The target is a GIY-YIG nuclease family protein from Bacteroidota.

Target sequence: MKTKKELKDIYKEMKFKMGVFQIRNMVNGKIYVEGSLDLVAIWNRHKFQLKMGVHPNEELQNDWKELGEEHFAYEILSEIKQDDTENVDYLKEVRQLELLFIEELQPFDEKGYNRRRRV

Starting nanobody, numbered sequentially along the chain: QVQLVESGGGLVQAGGSLRLSCAASGFTSDDYRTAWFRRAPGKEREFVAAISLSSGLTFYTDSVKGRFTISRDHAKNTVSLQMNSLRPEDTAVYYCATTNLELDRVYWGQGTRVTVSA

Co-folded model of the target and the binder:
């Protein structure tokens, strides 16, 4: 059995999959694009919220309720490899990559569930 | 004024190489990311590669991994795309793009044409 100190050390050395993913409605082709520092945790959170009917994206929640989970796909668009370079702001790296994919995919209106940022 | 100028496009035979360059000016900080996109005839624009100017992290679309290399020359404030083992399907207008996360905007160059003949 590992000590509390050993568990903390293991946790500090854990590396998470970071990058940009999409949730795709396979019936109408709409997509939702988002970047995350933890691609596994964010998908689990989305699934939980959608299953419980409490997802903050109302349009995605409504389509999930109508069509069911089996009609949605989770797809990683790009993964950021964490290396040993110090002082990397991985949140900023993820957000910049997210912006590039949103520019490419235009997941708004009839094409997707993303909301345009108000300026 | 933010300005992006691409160069290095041209006609090349399949299996050949080209090196594209993107010169950036008019930025008030070094906290921008530079990427290459391309638009093939009859297709929509697609992501090719990106490099973080602060961290050096690189990103590639699957179809170019192992053939294309994106890099930065800090002294010249340029970003380059080395394209090796070119194929006819790489034929496109290649655009340099850079991000401004504070304004949630992407700035574009005018593009450079790459034609790969069989």
């Amino acid at each position: 059995m590992k000590t509390k100190k050993e568990l903390k050390d293991i946790y500090k050395e854990m590396k998470f999959k970071m990058g940009v993913f999409q949730i795709r409605n396979m019936v109408n082709g709409k997509i939702y694009v988002e970047g995350s520092l933890d691609l596994v945790a964010i998908w689990n959170r989305h699934k939980f919220q959608l299953k419980m009917g409490v997802h903050p994206n109302e349009e995605l929640q409504n389509d999930w309720k109508e069509l069911g989970e089996e009609h949605f796909a989770y797809e990683i668009l790009s993964e950021i490899k964490q290396d040993d370079t110090e002082n990397v702001d991985y949140l900023k790296e993820v957000r910049q990559l997210e912006l590039l994919f949103i520019e490419e995919l235009q997941p708004f209106d009839e094409k997707g569930y993303n909301r345009r940022r108000r300026v | 004024q933010v300005q992006l100028v691409e160069s290095g496009g041209g006609l090349v035979q399949a299996g050949g190489s080209l090196r594209l360059s993107c010169a950036a000016s008019g930025f008030t900080s070094d906290d921008y990311r530079t990427a290459w996109f391309r638009r093939a005839p009859g297709k929509e624009r697609e992501f090719v590669a990106a490099i973080s100017l602060s961290s050096g992290l690189t990103f590639y679309t699957d179809s170019v991994k192992g053939r294309f290399t994106i890099s930065r020359d800090h002294a010249k404030n340029t970003v380059s795309l080395q394209m090796n083992s070119l194929r006819p399907e790489d034929t496109a207008v290649y655009y340099c793009a850079t991000t401004n996360l504070e304004l949630d905007r992407v700035y574009w160059g005018q593009g450079t044409r790459v034609t790969v003949s069989a």

All structures and binding outcomes here are computed predictions, not measurements.

## Mutant 1: positions 52 and 100

The starting nanobody is the current lead, and it receives S to Y at position 52 and N to S at position 100. In CDR2, S52 hydrogen-bonds to target E93; in CDR3, N100 only grazes target L99. Together the changes shift predicted binding unfavorably.

The mutant cannot be placed reliably on the target. Tyrosine may be too large to keep serine's hydrogen bond, though either change could be responsible.

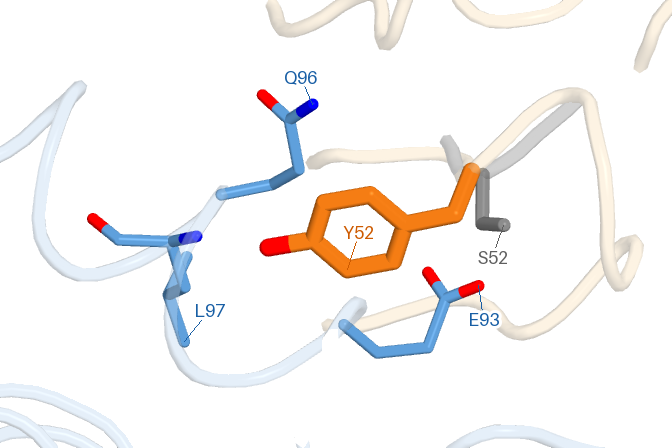
S to Y at position 52, with the old side chain in gray, the new one in orange and target E93, Q96 and L97 in blue. Dashes in these pictures mark polar contacts in a single prediction; the text counts only contacts that most of the models share.

## Mutant 2: positions 99 and 101

CDR3 takes T to Y at position 99 and L to Y at position 101. T99 hydrogen-bonds to target Q96 and rests against target L99 and L100, while L101 lies on target R95 and Q96. Given these changes, the mutant is expected to fall short of the current lead.

No dependable complex emerges. The aromatic rings may crowd a loop that already sits close to the target helix.

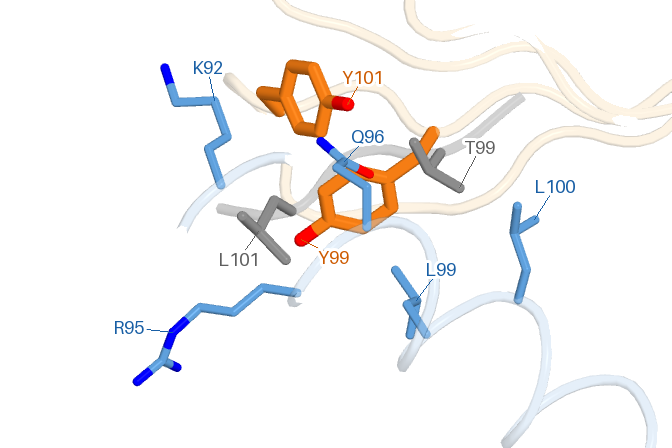
T to Y at position 99 and L to Y at position 101, overlaid on the earlier pose near target R95, Q96, L99 and L100.

## Mutant 3: positions 32 and 55

The changes are Y to R at position 32, in CDR1, and S to Y at position 55, in CDR2. Y32 has no steady target contact; S55 touches target V88 and hydrogen-bonds to E93. When both are introduced, predicted binding improves, and this mutant becomes the current lead.

Y55 lies against target V88 and E93 and hydrogen-bonds to the loop backbone at N87 and D89, whereas R32 just brushes target Q96. Nearby, binder R33 gains contact with target L100 and a backbone hydrogen bond to Q96, although binder F59 loses target L97 and binder D31 nears the like-charged target E93. Tyrosine's reach to the loop is a plausible benefit, but neither change is tested alone.

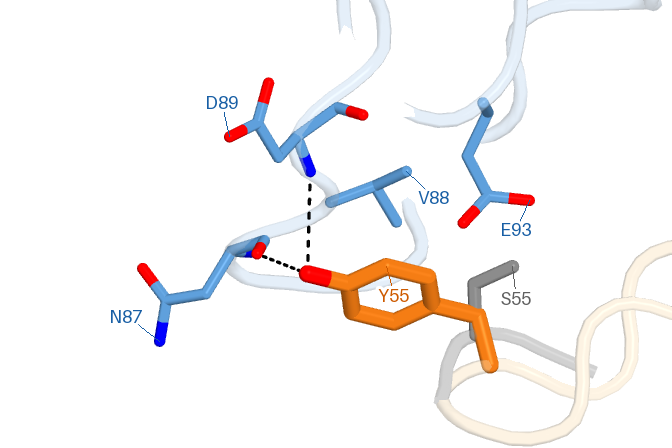
S to Y at position 55, with target N87, V88, D89 and E93.

## Mutant 4: positions 32 and 35

CDR1 takes R to G at position 32 and A to W at position 35. R32 brushes target Q96, and A35 sits against target L100. Once these changes are made, the modelled interaction is severely undermined.

The bound arrangement is uncertain. Tryptophan probably overfills alanine's space, and glycine may also loosen the loop.

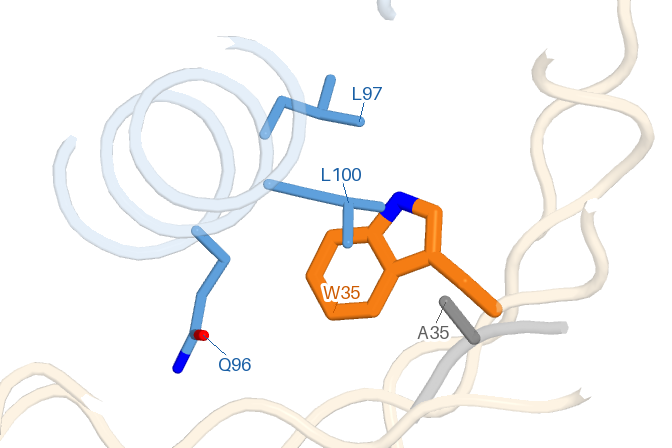
A to W at position 35, with target Q96, L97 and L100.

## Mutant 5: positions 101 and 106

CDR3 takes L to I at position 101 and V to Y at position 106. L101 contacts target R95 and Q96; V106 contacts target L99, L100 and E103. The likely effect is much weaker predicted binding.

Both new residues keep those partners, and I101 adds target L99. Binder F59 regains target L97, and binder R33 hydrogen-bonds to the target E93 backbone. These contacts do not explain the loss.

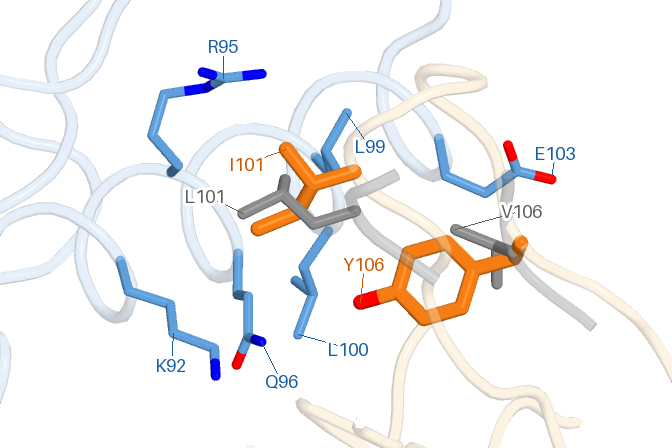
L to I at position 101 and V to Y at position 106, with target R95, Q96, L99, L100 and E103.

## Mutant 6: position 52

S to F at position 52 replaces the serine that hydrogen-bonds to target E93. Placed in the current lead, it shifts computed binding sharply for the worse.

No reliable binding mode is found. Phenylalanine cannot make that hydrogen bond, and the earlier tyrosine mutant is also consistent with a site that needs a small polar residue.

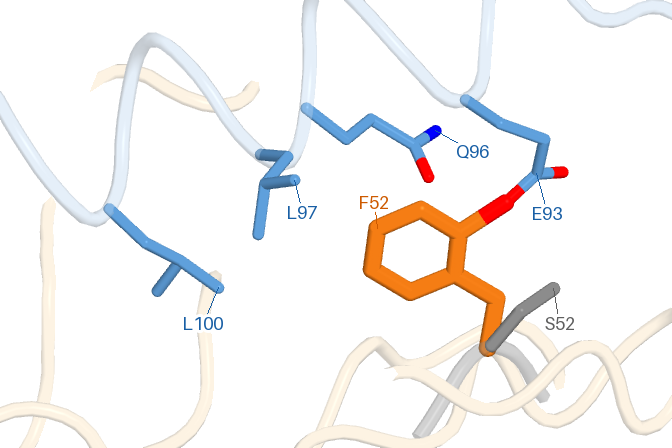
S to F at position 52, with target E93, Q96, L97 and L100.

## Mutant 7: position 104

D to E at position 104 lengthens a CDR3 residue that forms a salt bridge with target R117. Given this change, the mutant is expected to roughly equal the current lead, which keeps D104.

The glutamate pairs with target R95 instead. Trading one arginine partner for another appears to be an even exchange.

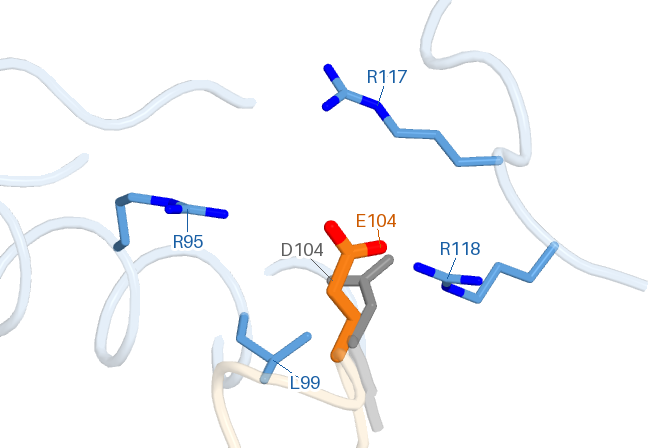
D to E at position 104, with target R95, L99, R117 and R118.

## Mutant 8: position 100

N to F at position 100 replaces a CDR3 residue in marginal contact with target L99. When it is introduced, predicted binding is weakened.

The phenylalanine's contact is just as marginal, so the interface offers no clear reason. An effect on loop shape is possible.

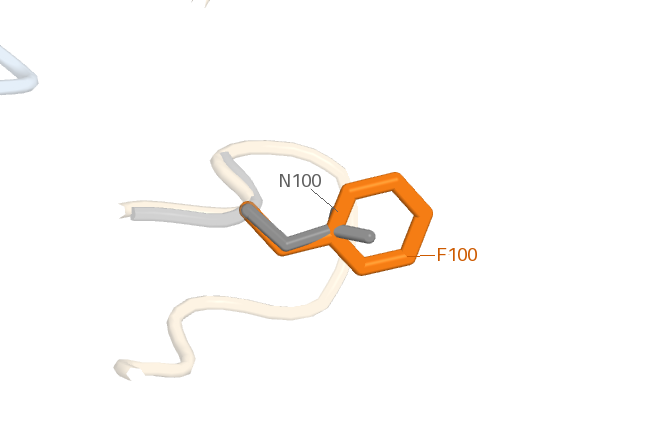
N to F at position 100, with no target residue close enough to draw.

## Mutant 9: position 50

A to Y at position 50 enlarges a CDR2 residue that scarcely reaches target L100. Once it is made, the modelled interaction is undermined.

Y50 hydrogen-bonds to target E93 and meets L97 and L100. However, binder D31 and R33 lose their backbone hydrogen bonds to target Q96, and R33 approaches the like-charged target K92. The ring seems to win its contacts by displacing CDR1.

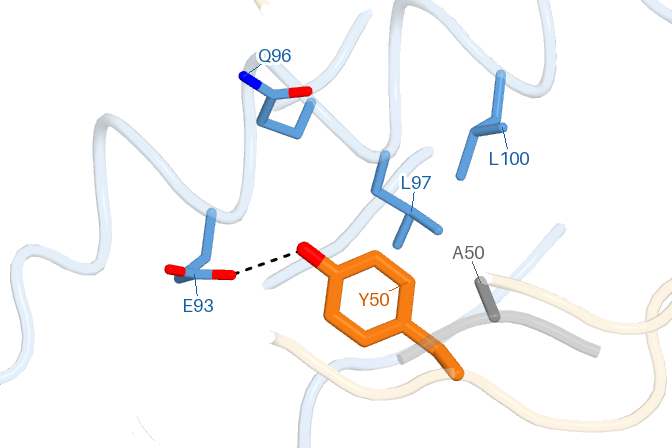
A to Y at position 50, with target E93, Q96, L97 and L100.

## Mutant 10: position 50

A to W at position 50 replaces the same alanine at the edge of target L100. The expected effect is that binding gets weaker.

W50 hydrogen-bonds to target S78 and lies against I80 and L97, while binder framework residue F37 loses target L100. As with tyrosine, added bulk apparently disturbs the neighboring fit.

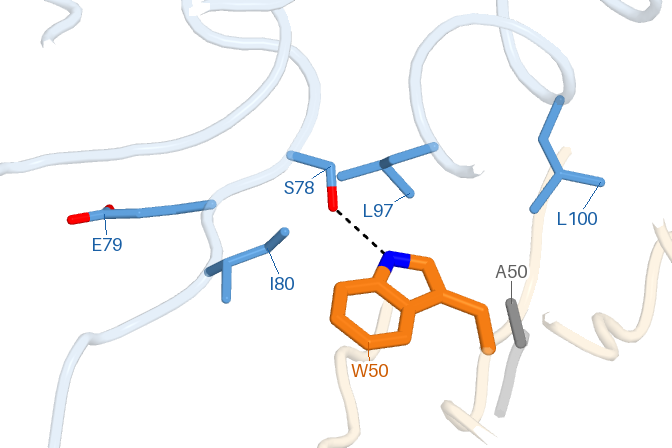
A to W at position 50, with target S78, I80, L97 and L100.

## Mutant 11: position 106

V to K at position 106 replaces the valine lying against target L99, L100 and E103. In the current lead, this produces a large unfavorable shift in predicted binding.

The mutant has no trustworthy placement. Lysine could in principle pair with target E103, but putting a charge against the leucines probably costs more.

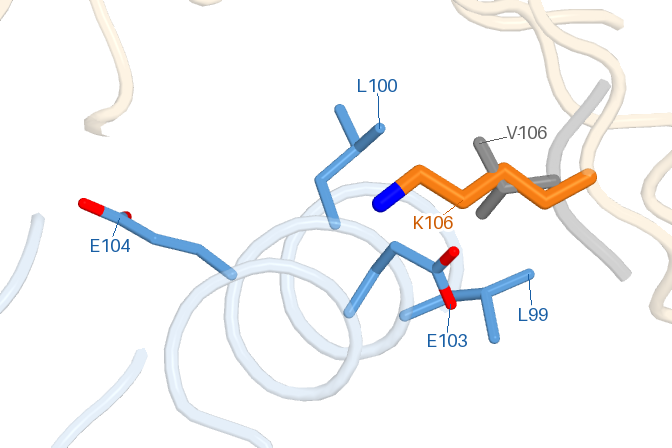
V to K at position 106, overlaid on the earlier pose near target L99, L100, E103 and E104.

## Mutant 12: position 33

R to M at position 33 replaces a CDR1 arginine that forms a salt bridge with target E93, touches Q96 and L100, and makes a backbone hydrogen bond to Q96. Given this change, the mutant is expected to far surpass the current lead, and it takes over that role.

M33 nestles against target Q96, L97 and L100, and binder F59 regains target L97. A flexible nonpolar side chain seems to suit this leucine patch well enough to outweigh the lost salt bridge.

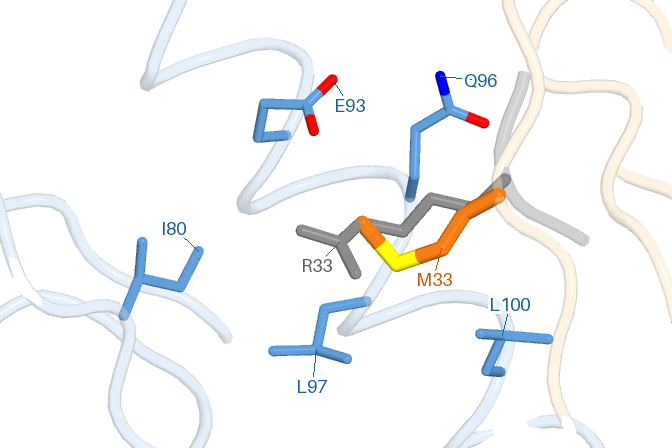
R to M at position 33, with target E93, Q96, L97 and L100.

## Mutant 13: position 99

T to Y at position 99, now alone, replaces the threonine that hydrogen-bonds to target Q96 and touches L99 and L100. When it is introduced, computed binding is greatly weakened.

As in mutant 2, no credible complex forms. The site probably has room for threonine's short hydroxyl-bearing side chain but not for a ring.

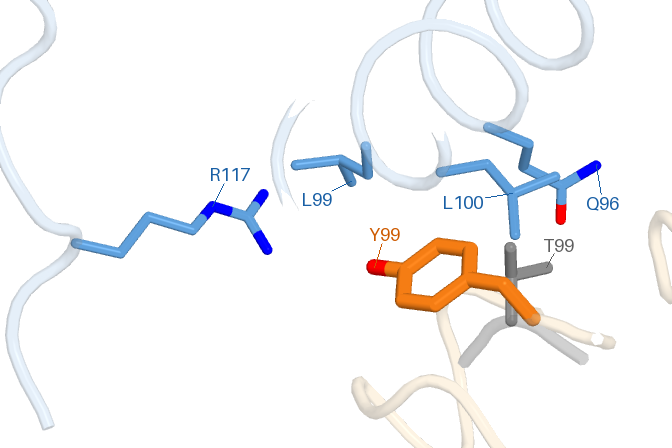
T to Y at position 99, with target Q96, L99, L100 and R117.

## Mutant 14: position 32

R to K at position 32 keeps the positive charge on a residue that only skims target Q96. Once it is made, the predicted interaction is undermined.

K32 skims the same residue, so contacts do not account for the difference. Charge alone apparently does not reproduce what arginine provides.

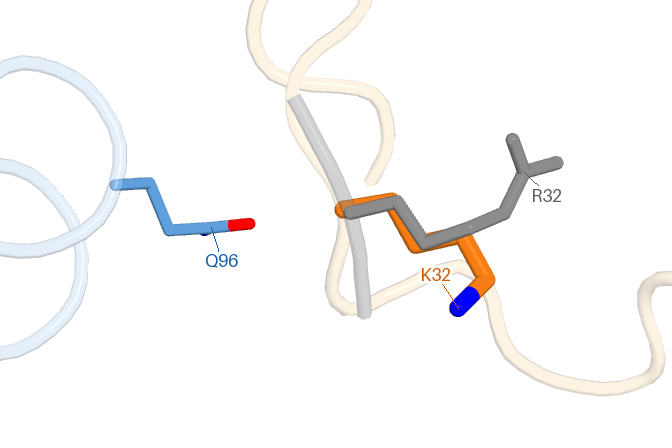
R to K at position 32, with target Q96.

## Mutant 15: position 106

V to L at position 106 modestly enlarges the residue facing target L99, L100 and E103. The likely effect is that modelled binding gets neither stronger nor weaker, and V106 stays.

Leucine keeps the same partners. Among other shifts, binder E44 gains a salt bridge with target K111, while binder W108 loses a hydrogen bond to target E103. The site seems to tolerate a slightly larger aliphatic group.

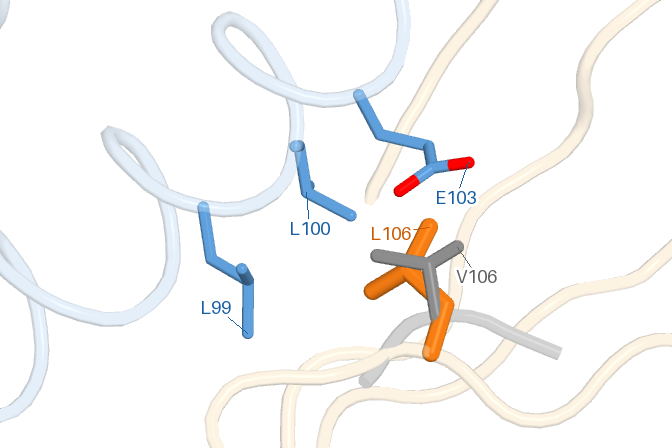
V to L at position 106, with target L99, L100 and E103.

## Mutant 16: positions 32 and 100

The changes are R to Y at position 32, restoring the starting residue, and N to D at position 100. R32 lightly touches target Q96, and N100 lightly touches target L99. Placed in the current lead, the pair shifts predicted binding unfavorably.

Both contacts remain faint and leave the result unexplained. The binder becomes more negative, which might matter near the target's acidic residues, but the two changes cannot be separated.

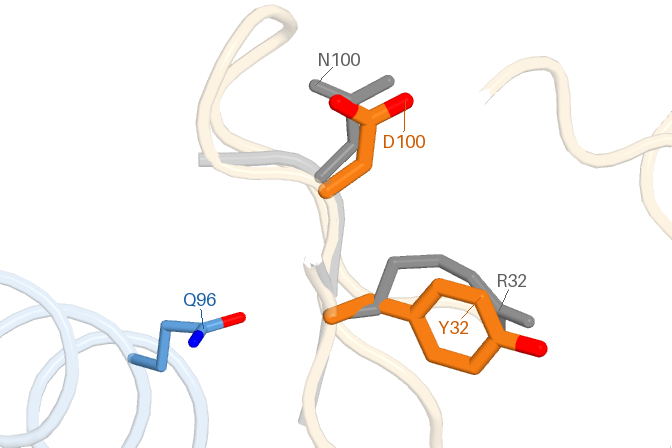
R to Y at position 32 and N to D at position 100, with target Q96.

## Mutant 17: position 59

F to M at position 59 replaces a CDR2 ring resting on target I80 and L97. Given this change, the mutant is expected to surpass the current lead, and it is carried forward.

M59 touches the same residues, so the gain is not explained by new partners. Its flexible chain may follow this nonpolar surface more closely than a rigid ring.

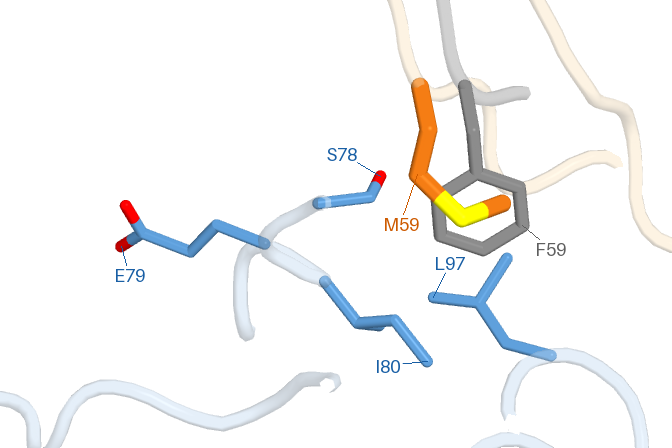
F to M at position 59, with target S78, E79, I80 and L97.

## Final design

The best design overall is mutant 17, predicted to bind far better than the start, with a confidently modelled interface. It carries Y to R at position 32, R to M at position 33, S to Y at position 55 and F to M at position 59.

Final sequence: QVQLVESGGGLVQAGGSLRLSCAASGFTSDDRMTAWFRRAPGKEREFVAAISLSYGLTMYTDSVKGRFTISRDHAKNTVSLQMNSLRPEDTAVYYCATTNLELDRVYWGQGTRVTVSA

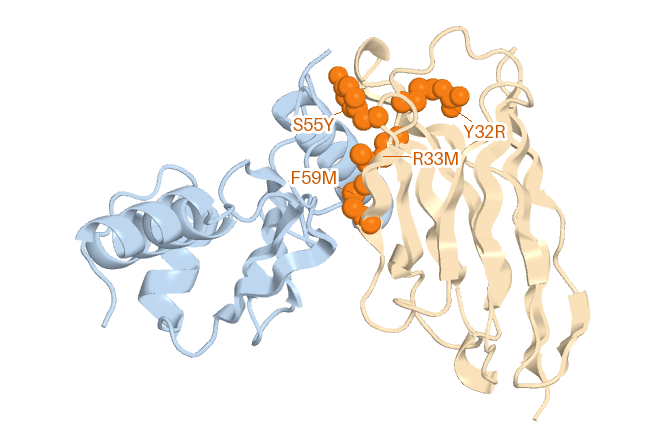
The final complex, with the target in pale blue, the binder in pale orange and the side chains that differ from the start as orange spheres.

## What the target favors

The predictions favor nonpolar, moderately sized side chains over target I80, L97, L99 and L100. The clearest evidence is methionine at binder positions 33 and 59, each tested alone; at position 106, valine and leucine serve about equally. The binder framework extends this surface, though it is never varied: F37 meets target L100, F47 meets F101, W108 meets E103, and R45 pairs with E104.

Around that patch, the favored binder keeps small hydroxyl residues at S52 and T99, which hydrogen-bond to target E93 and Q96 respectively. Binder Y55, favored together with R32, reaches the target loop at V88 and D89, and binder L101 covers target R95 and Q96. Acidic residues suit the basic rim: binder D31 pairs with target K92, and either D or E at binder position 104 finds an arginine.

The predictions disfavor aromatic replacements at binder positions 50, 52, 99 and 100, and lysine at 32 or 106. Rings at 35 and 106 are also suspect, although they appear only in double mutants. Extra contacts alone do not ensure better predicted binding: the favored side chains match the local surface and fit without displacing their neighbors.